# Side-chain substitutions in an antibody Fv directed at a MerR family regulator

The starting design is an antibody Fv modelled against a MerR family transcriptional regulator from Kitasatospora, of which the sequence below may be one domain.

Target: MRPPVSRGTDLWSYAEIARHINVQPETVRTYRRHGLLPEPDLVDAGGHPRWYPRTIRDWARRRPGHR

Starting design: VH: QVQLVQSGAEVKKPGSSVKVSCKASGGTEEYYVIGWVRQAPGQGLEWVGSVRSNSGTANYARKFQGRVTITADKSSNIAYMELTSLRFEDTAVYYCARFSLIFELDGDEDTAILKVVWGQGTTVTVSS VL: QSALTQPPSASGSPGQSVTISCTGTYNDIGRYGAVSWYQQHAGKVPKLMIFEVSRRASGVPDRFSGSKSGNTASLTVSGLQAEDEADYYCSSYDDSERVDVFGGGTKLTVL

Structure prediction before any mutation:
């Protein structure tokens, strides 16, 4: 088992987002490609989308139907 | 609470074009998709295409590629679907639908919930 | 773009269970696609019942359930009631085409 993602400026991938919003990683990918997620903050050297944790945390807290 | 109100019914001749509008009132989600779905009389639901709120990027079902243009104006909360070179088989009710994620707190975690809101439909009749 | 195949009709008596199938391909249903089920009463707009294969939309009774196996998703309506008589559509996001697709619809009759 890999250790959890570090705090601070560590970047999130689909797996970290999936854990945060309680869905499967492939569901996160589908939501992103559908246009339901924030745009990635950057693309890494391998071409993979990445987000700052704050980007996702702020989005998930913003005026939800049940928060 | 989001409501979608569509423009009124249209009667068009074959070969002409139609542009249907879909205005959202309410709704605070920054990231959503406006999809367009049609239903011919007595038939099932058929996806036409969609537009993302964040980028304005549109995607179209292959059947409509080249005849449909879907746009959104995020500042006014109005989306449009324009269908050209109309044929008799384009006679249908055209719905817009708004897809977004809302979040439900489950313990200390947010759980993403898909929310879909439908417009009332716009009847487009293609007749000579 | 992929076609999702549903039976054109299904029926059951009140109190019984009915299962409606929805068959697609690996590129839509098979690969963790965002499978949804919509209910449409005659003359009404569609209503989301199930999303993400098995999760109920807000306000949907727990007698509606969803599942999938391979390239086939299923909607099960247990404890069938008269108001369940409607058309039911499955839908999936086709990731390769970046569009949604619908099944052909199933008319559910309550006998």
């Amino acid at each position: 088992m890999r250790p959890p993602v570090s705090r601070g400026t560590d970047l999130w991938s689909y797996a970290e987002i999936a854990r945060h919003i309680n869905v499967q990683p492939e569901t996160v990918r589908t939501y992103r490609r559908h246009g339901l997620l924030p745009e990635p903050d950057l693309v890494d050297a391998g071409g993979h989308p990445r987000w700052y944790p704050r980007t996702i945390r702020d989005w998930a807290r913003r005026r939800p139907g049940h928060r | 609470q989001v409501q979608l109100v569509q423009s009124g019914a249209e009667v068009k001749k074959p070969g002409s074009s139609v542009k249907v509008s879909c205005k959202a009132s309410g709704g605070t989600e920054e990231y959503y998709v406006i999809g367009w779905v049609r239903q011919a009389p007595g038939q099932g639901l058929e996806w036409v295409g969609s537009v993302r709120s964040n980028s304005g990027t549109a995607n179209y079902a292959r059947k409509f590629q080249g005849r449909v243009t879907i746009t959104a104006d995020k500042s006014s909360n109005i989306a449009y679907m324009e269908l050209t070179s109309l044929r008799f088989e384009d006679t249908a009710v055209y719905y817009c639908a708004r897809f977004s994620l809302i979040f439900e707190l489950d313990g200390d975690e947010d759980t993403a919930i898909l929310k879909v809101v439908w417009g009332q439909g716009t009847t487009v009749t293609v007749s000579s | 773009q992929s076609a999702l195949t549903q039976p054109p009709s299904a029926s059951g008596s009140p109190g019984q269970s009915v299962t409606i199938s929805c068959t697609g391909t690996y590129n839509d249903i098979g690969r963790y696609g965002a499978v949804s089920w919509y209910q449409q009463h005659a003359g009404k707009v569609p209503k989301l019942m199930i999303f993400e294969v098995s999760r109920r939309a807000s306000g949907v009774p727990d007698r509606f359930s969803g599942s999938k196996s391979g390239n086939t998703a299923s909607l099960t309506v247990s404890g069938l009631q008269a108001e369940d008589e409607a058309d039911y559509y499955c839908s999936s996001y086709d990731d390769s085409e970046r569009v949604d697709v619908f099944g052909g619809g199933t008319k559910l009759t309550v006998l």

Numbering is sequential along each chain, and antibody residues are labelled heavy or light. All structures and effects come from comparing computed models of the complex, not from measurement.

Heavy Y31, L101 and F103 lie against a largely hydrophobic target surface that includes I21, L36 and W59. Heavy V33 and R52 meet the target's R33–L36 segment, heavy N54 hydrogen-bonds to target E39, and heavy T111 and A112 run alongside target I21 and N22. The light chain covers the target helix from E26 to H34, where light E52 hydrogen-bonds to T27, light Y93 rests on T30, R33 and H34, and light D95 forms salt bridges with R29 and R33.

## The surfaces around target W59 and R33

Round 1 combines heavy Y31F with light D95T and R98K, and predicted affinity decreases sharply. The complex cannot be modelled with confidence, so the new contacts are unknown. Losing the light D95 charge beside target R29 and R33 is a plausible cause, although the other substitutions may contribute.

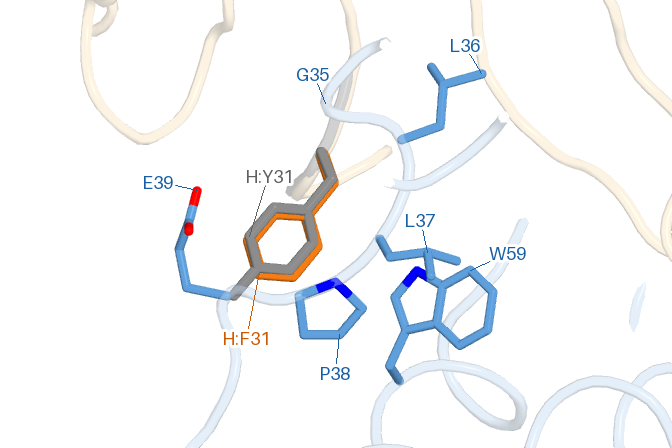
Heavy Y31F, with the old side chain in gray, the new one in orange and target residues, including L36, P38 and W59, in blue. In every panel, a dashed line is a polar contact in that particular model; only those that persist from model to model count as bonds in the text.

In round 2, heavy N54H with light E52R and Y93L is predicted to weaken binding greatly. Heavy H54 keeps the hydrogen bond to target E39, but light R52 loses target T27 and light L93 loses target R33. These light-chain losses may outweigh a new salt bridge between heavy D110 and target R62.

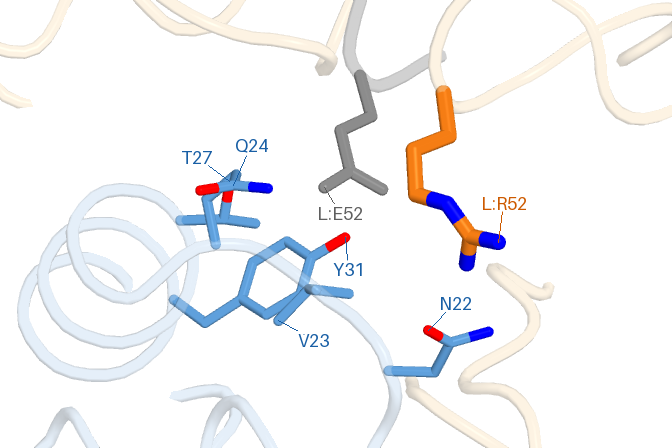
Light E52R beside target V23 and T27.

Round 3 pairs heavy R52K with light D95S, and the predicted effect is strongly negative. The lysine preserves the hydrogen bond to the target R33 backbone, whereas the serine makes no stable contact. The lost salt bridges to target R29 and R33 are therefore the likelier explanation.

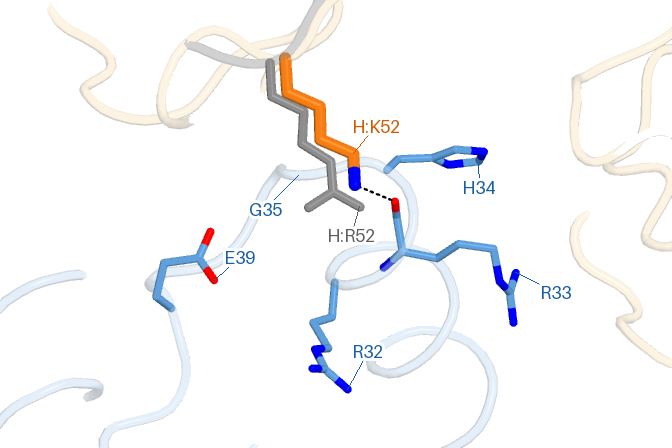
Heavy R52K with target R33, H34 and G35.

Heavy F103Y, alone in round 4, is predicted to be very harmful. The ring still meets target I21 and A60 but exchanges W59 for R63. Tyrosine adds only a hydroxyl, which suggests that this hydrophobic site accommodates a polar tip poorly.

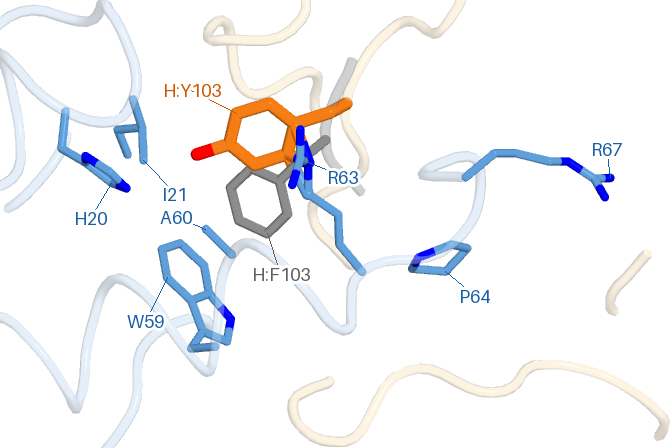
Heavy F103Y among target I21, W59, A60 and R63.

Round 5 introduces heavy L101Q, D106Y and D110R, with a large decrease in predicted affinity. No reliable pose emerges. The original aspartates only graze the target, while the leucine sits against target Y31, L36 and W59, so a polar amide at that site is a reasonable suspect.

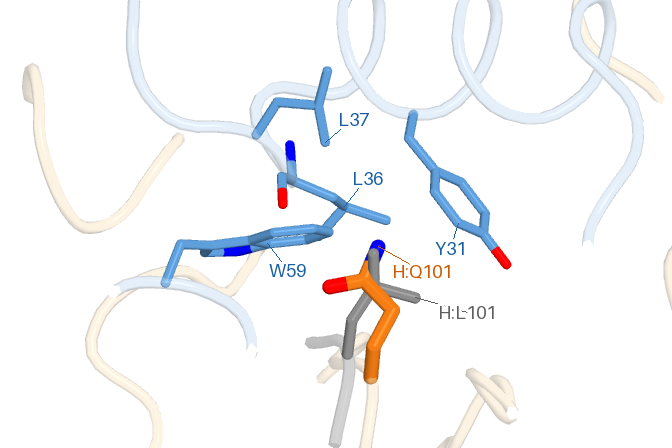
Heavy L101Q facing target Y31, L36 and W59.

In round 6, heavy N54S and F99Y with light Y32L leave predicted affinity about the same. Serine maintains the hydrogen bond to target E39, and heavy position 99 stays marginal. Light L32 gives up close packing with target E26 at no evident net cost. The starting design remains the best design so far.

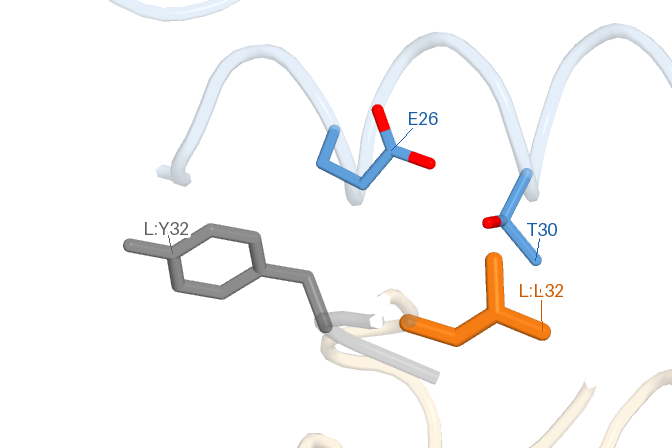
Light Y32L near target E26 and T30.

Heavy Y31K, Y32H and I102A, in round 7, are predicted to weaken binding severely. The pose is too uncertain to interpret. Of the replaced residues, only heavy Y31 packs closely, against target L36, L37, P38 and W59, and a flexible, charged lysine may cover that surface poorly.

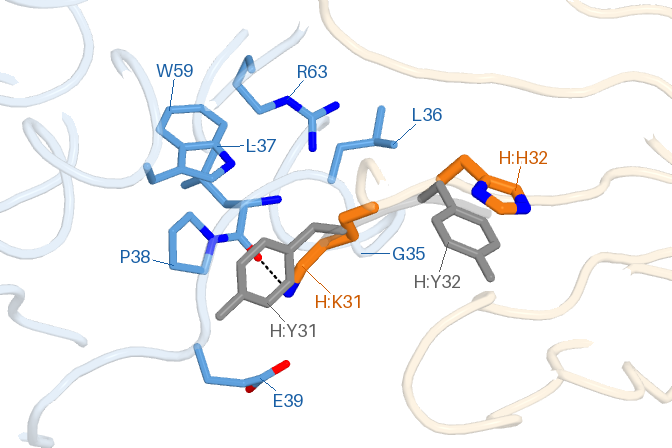
Heavy Y31K and Y32H beside target L36, L37, P38 and W59.

Round 8 tests heavy Y31H and Y32F with light D95I, and the predicted effect is large and negative. Heavy H31 loses target L36, heavy F32 remains peripheral, and light I95 cannot pair with target R29 or R33. Every replacement of light D95 so far accompanies a large loss, though none is made alone.

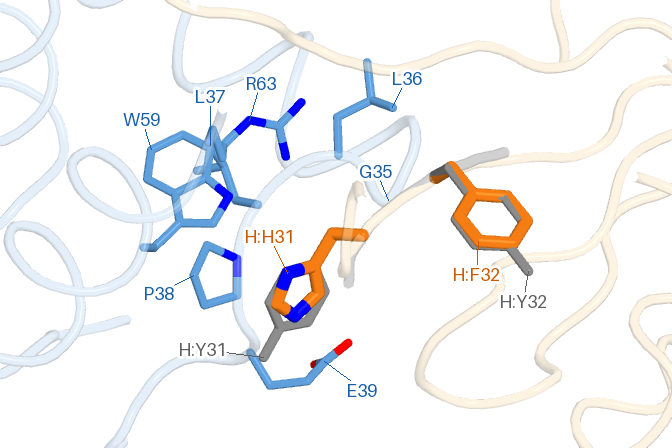
Heavy Y31H and Y32F with target G35 through E39 and W59.

With heavy I102Q, F103Y and D110S in round 9, predicted affinity decreases steeply. There is no dependable structure from which to read contacts. Heavy F103Y is already unfavorable by itself and could account for the result, leaving the effects of its companions unresolved.

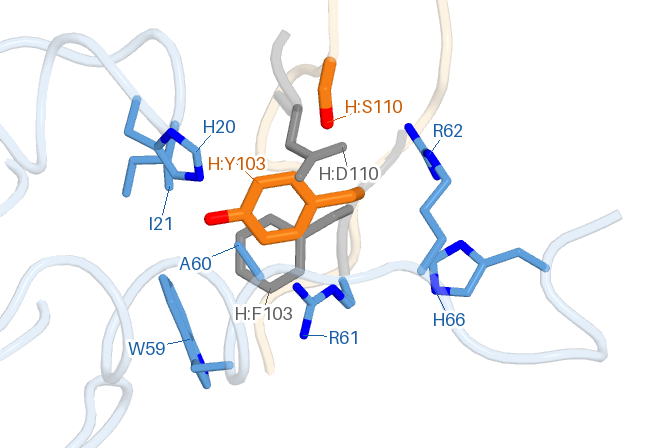
Heavy F103Y and D110S near target H20, I21, W59 and A60.

Round 10 makes the single substitution heavy L101F, which is predicted to be highly harmful. The antibody can no longer be placed confidently on the target. Because phenylalanine is also hydrophobic, the site formed by target Y31, L36 and W59 appears to select for size and shape.

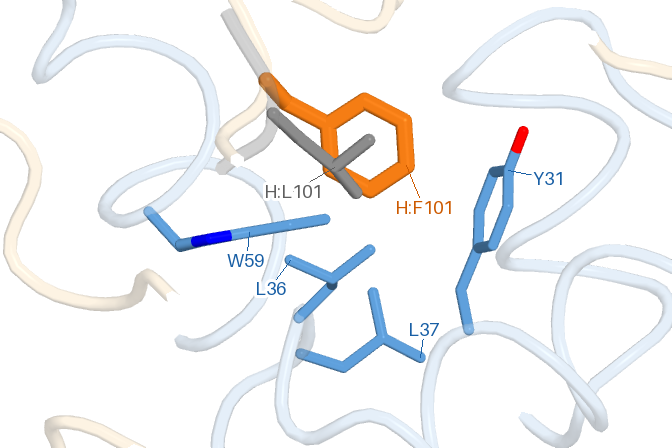
Heavy L101F against target Y31, L36, L37 and W59.

## The flanks at target H20 and H34

Round 11 combines heavy V33L and D110Y, and predicted affinity increases. Where the aspartate only brushes the target, heavy Y110 packs against H20, A60 and R61 and forms main-chain hydrogen bonds with H20 and N22. Heavy L33 retains target H34 but loses G35 and L36, while heavy E29 gains a salt bridge to target R63. The added aromatic packing seems the likelier source of the gain, although it is not isolated. Both substitutions are carried forward.

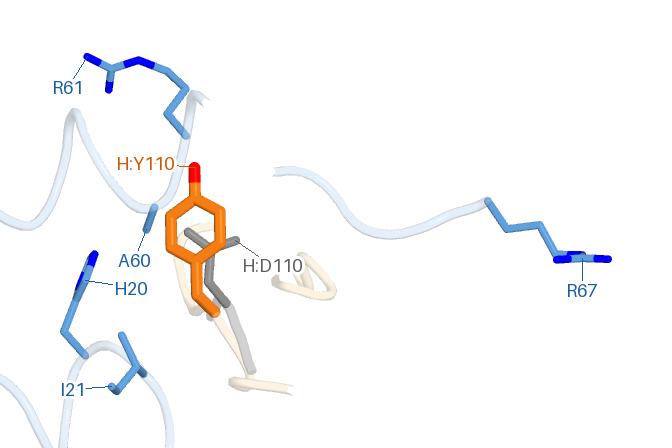
Heavy D110Y with target H20, A60 and R61.

In round 12, light Y93G is predicted to weaken binding relative to this new best design so far. Glycine removes the ring that covers target T30, R33 and H34, and light D95 loses its salt bridge to target R29. A new pairing of light D100 with target R33 apparently does not compensate.

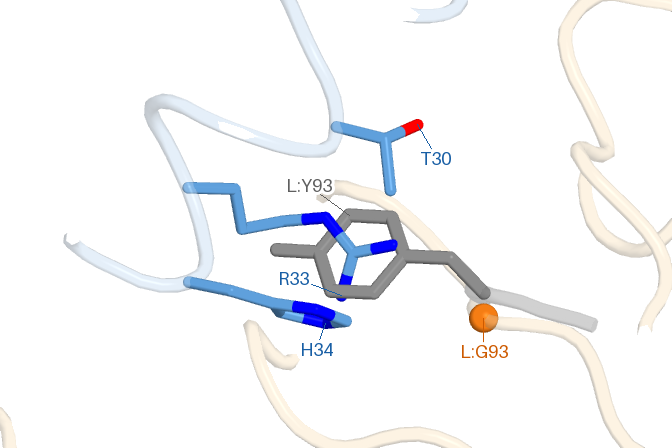
Light Y93G over target T30, R33 and H34.

Round 13 pairs heavy A112V with light D100Y, and the predicted effect is negative. Heavy V112 touches target V23 in place of I21, losing the main-chain hydrogen bond, and heavy T111 loses its bond to target N22. Light Y100 exchanges a hydrogen bond to target H34 for packing. Added bulk may disturb polar contacts at either site.

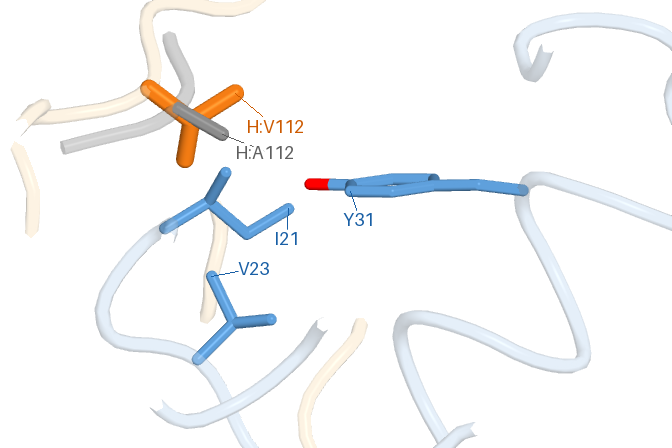
Heavy A112V near target I21, V23 and Y31.

Heavy R52W with light F51L, in round 14, decreases predicted affinity. The tryptophan packs along target R33, H34 and G35 and bonds to the R33 backbone, while the framework leucine loses only a faint contact with target Y31. These local changes do not explain the result. Losses elsewhere, including heavy Y110 against target H20 and light E52 against target V23, may matter more.

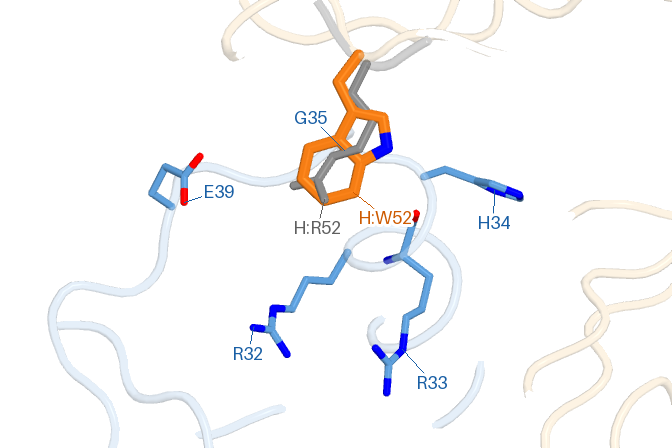
Heavy R52W alongside target R33, H34 and G35.

Round 15 brings together heavy N54V, heavy S100L and light Y93L, a set predicted to be very harmful. Valine cannot keep the hydrogen bond to target E39, light L93 loses target H34, and heavy L100 stays marginal. Salt bridges from heavy E29 and E30 to target R63 and R62 also disappear, so the cost may be spread across several sites.

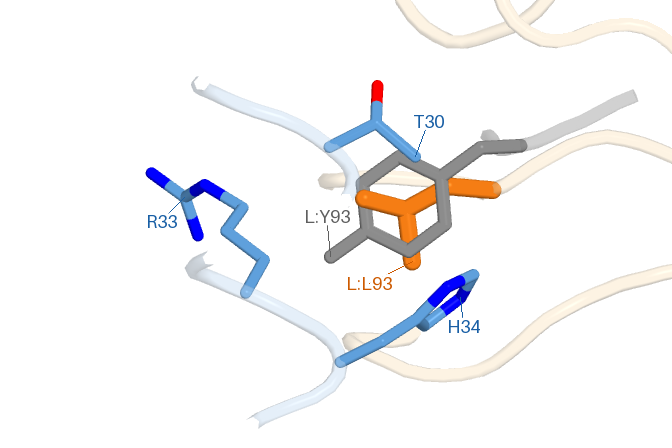
Light Y93L beside target T30, R33 and H34.

## The regions around target R19, T27 and R63

In round 16, heavy E109Q alone is predicted to strengthen binding. The glutamate hardly engages target R19 and H20, whereas glutamine hydrogen-bonds to their backbone. The likely reason is that an amide can donate hydrogen bonds to carbonyl oxygens, which a carboxylate cannot. The substitution joins the best design so far.

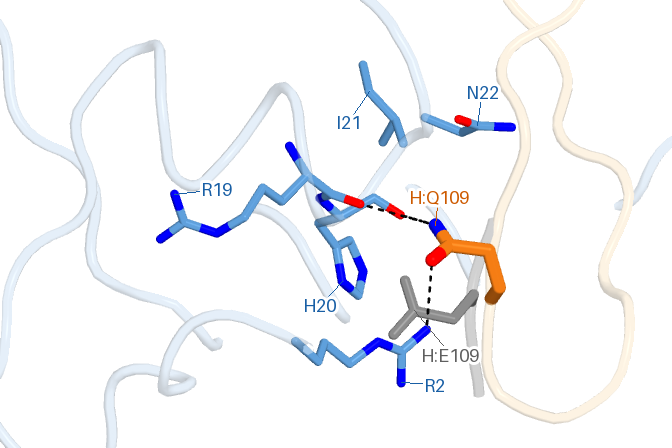
Heavy E109Q next to target R19 and H20.

Round 17 introduces heavy I102E with light E52D and R98G, and the predicted effect is positive. Heavy E102 keeps contact with target G65 and adds a salt bridge to R63. Light D52 preserves the contacts with target V23 and T27, and light G98 removes a positive charge near target R33. Heavy I113 and light S58 also gain contacts with the target's C-terminal loop. Better charge complementarity is a plausible explanation, but the credit cannot be divided. All three substitutions are retained.

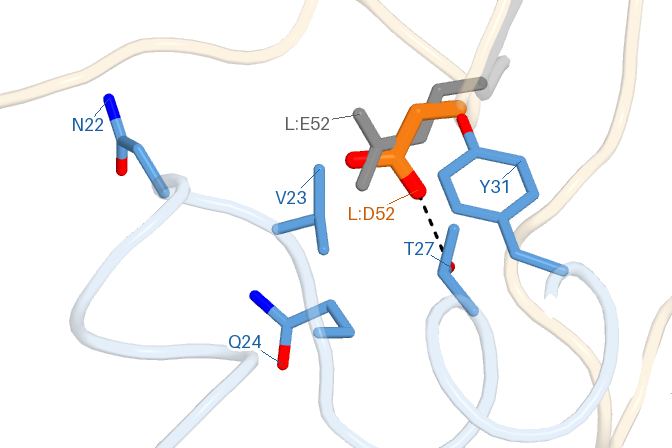
Light E52D with target V23, Q24 and T27.

Heavy E29D, in round 18, is predicted to be harmless but brings no clear gain. The shorter acid still packs against target R63 and keeps the salt bridge, suggesting that either length serves here. The substitution is not adopted.

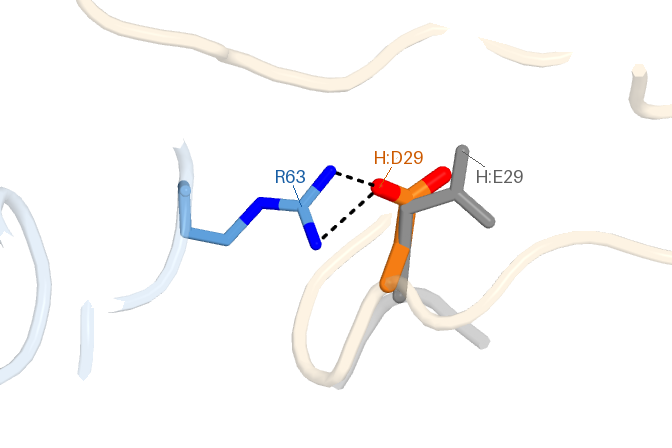
Heavy E29D beside target R63.

## The whole interface

The best design overall is that of round 17, which carries heavy V33L, I102E, E109Q and D110Y with light E52D and R98G. Its interface is modelled with confidence, and its predicted affinity is far higher than that of the starting design.

Final design: VH: QVQLVQSGAEVKKPGSSVKVSCKASGGTEEYYLIGWVRQAPGQGLEWVGSVRSNSGTANYARKFQGRVTITADKSSNIAYMELTSLRFEDTAVYYCARFSLEFELDGDQYTAILKVVWGQGTTVTVSS VL: QSALTQPPSASGSPGQSVTISCTGTYNDIGRYGAVSWYQQHAGKVPKLMIFDVSRRASGVPDRFSGSKSGNTASLTVSGLQAEDEADYYCSSYDDSEGVDVFGGGTKLTVL

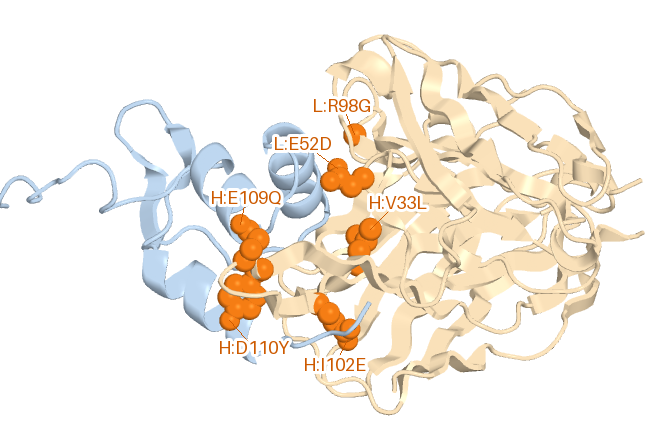
The final complex, with the target in pale blue, the antibody in pale orange and side chains that differ from the start as orange spheres.

The predictions favor a closely fitted hydrophobic center around target W59, supplied by tyrosine at heavy 31, leucine at heavy 101 and phenylalanine at heavy 103. The evidence is firmest for the latter two, where even heavy L101F or F103Y alone carries a large predicted cost. On the neighboring target helix, the favored design keeps the broad ring of light Y93 over T30, R33 and H34.

Along target R19 to N22, the models prefer a hydrogen-bond donor at heavy 109. Combined substitutions also point, less directly, to an aromatic residue at heavy 110 and a small one at heavy 112. Elsewhere they are consistent with a polar side chain at heavy 54 for target E39 and an acid at light 52 for target T27.

The target's arginines are best matched in these predictions by acids, with light D95 at target R29, heavy E30 at target R62, and heavy E29 and E102 at target R63. The changes to avoid are added bulk or polarity in the hydrophobic center, removal of the light Y93 ring and, more tentatively, loss of the charge at light 95.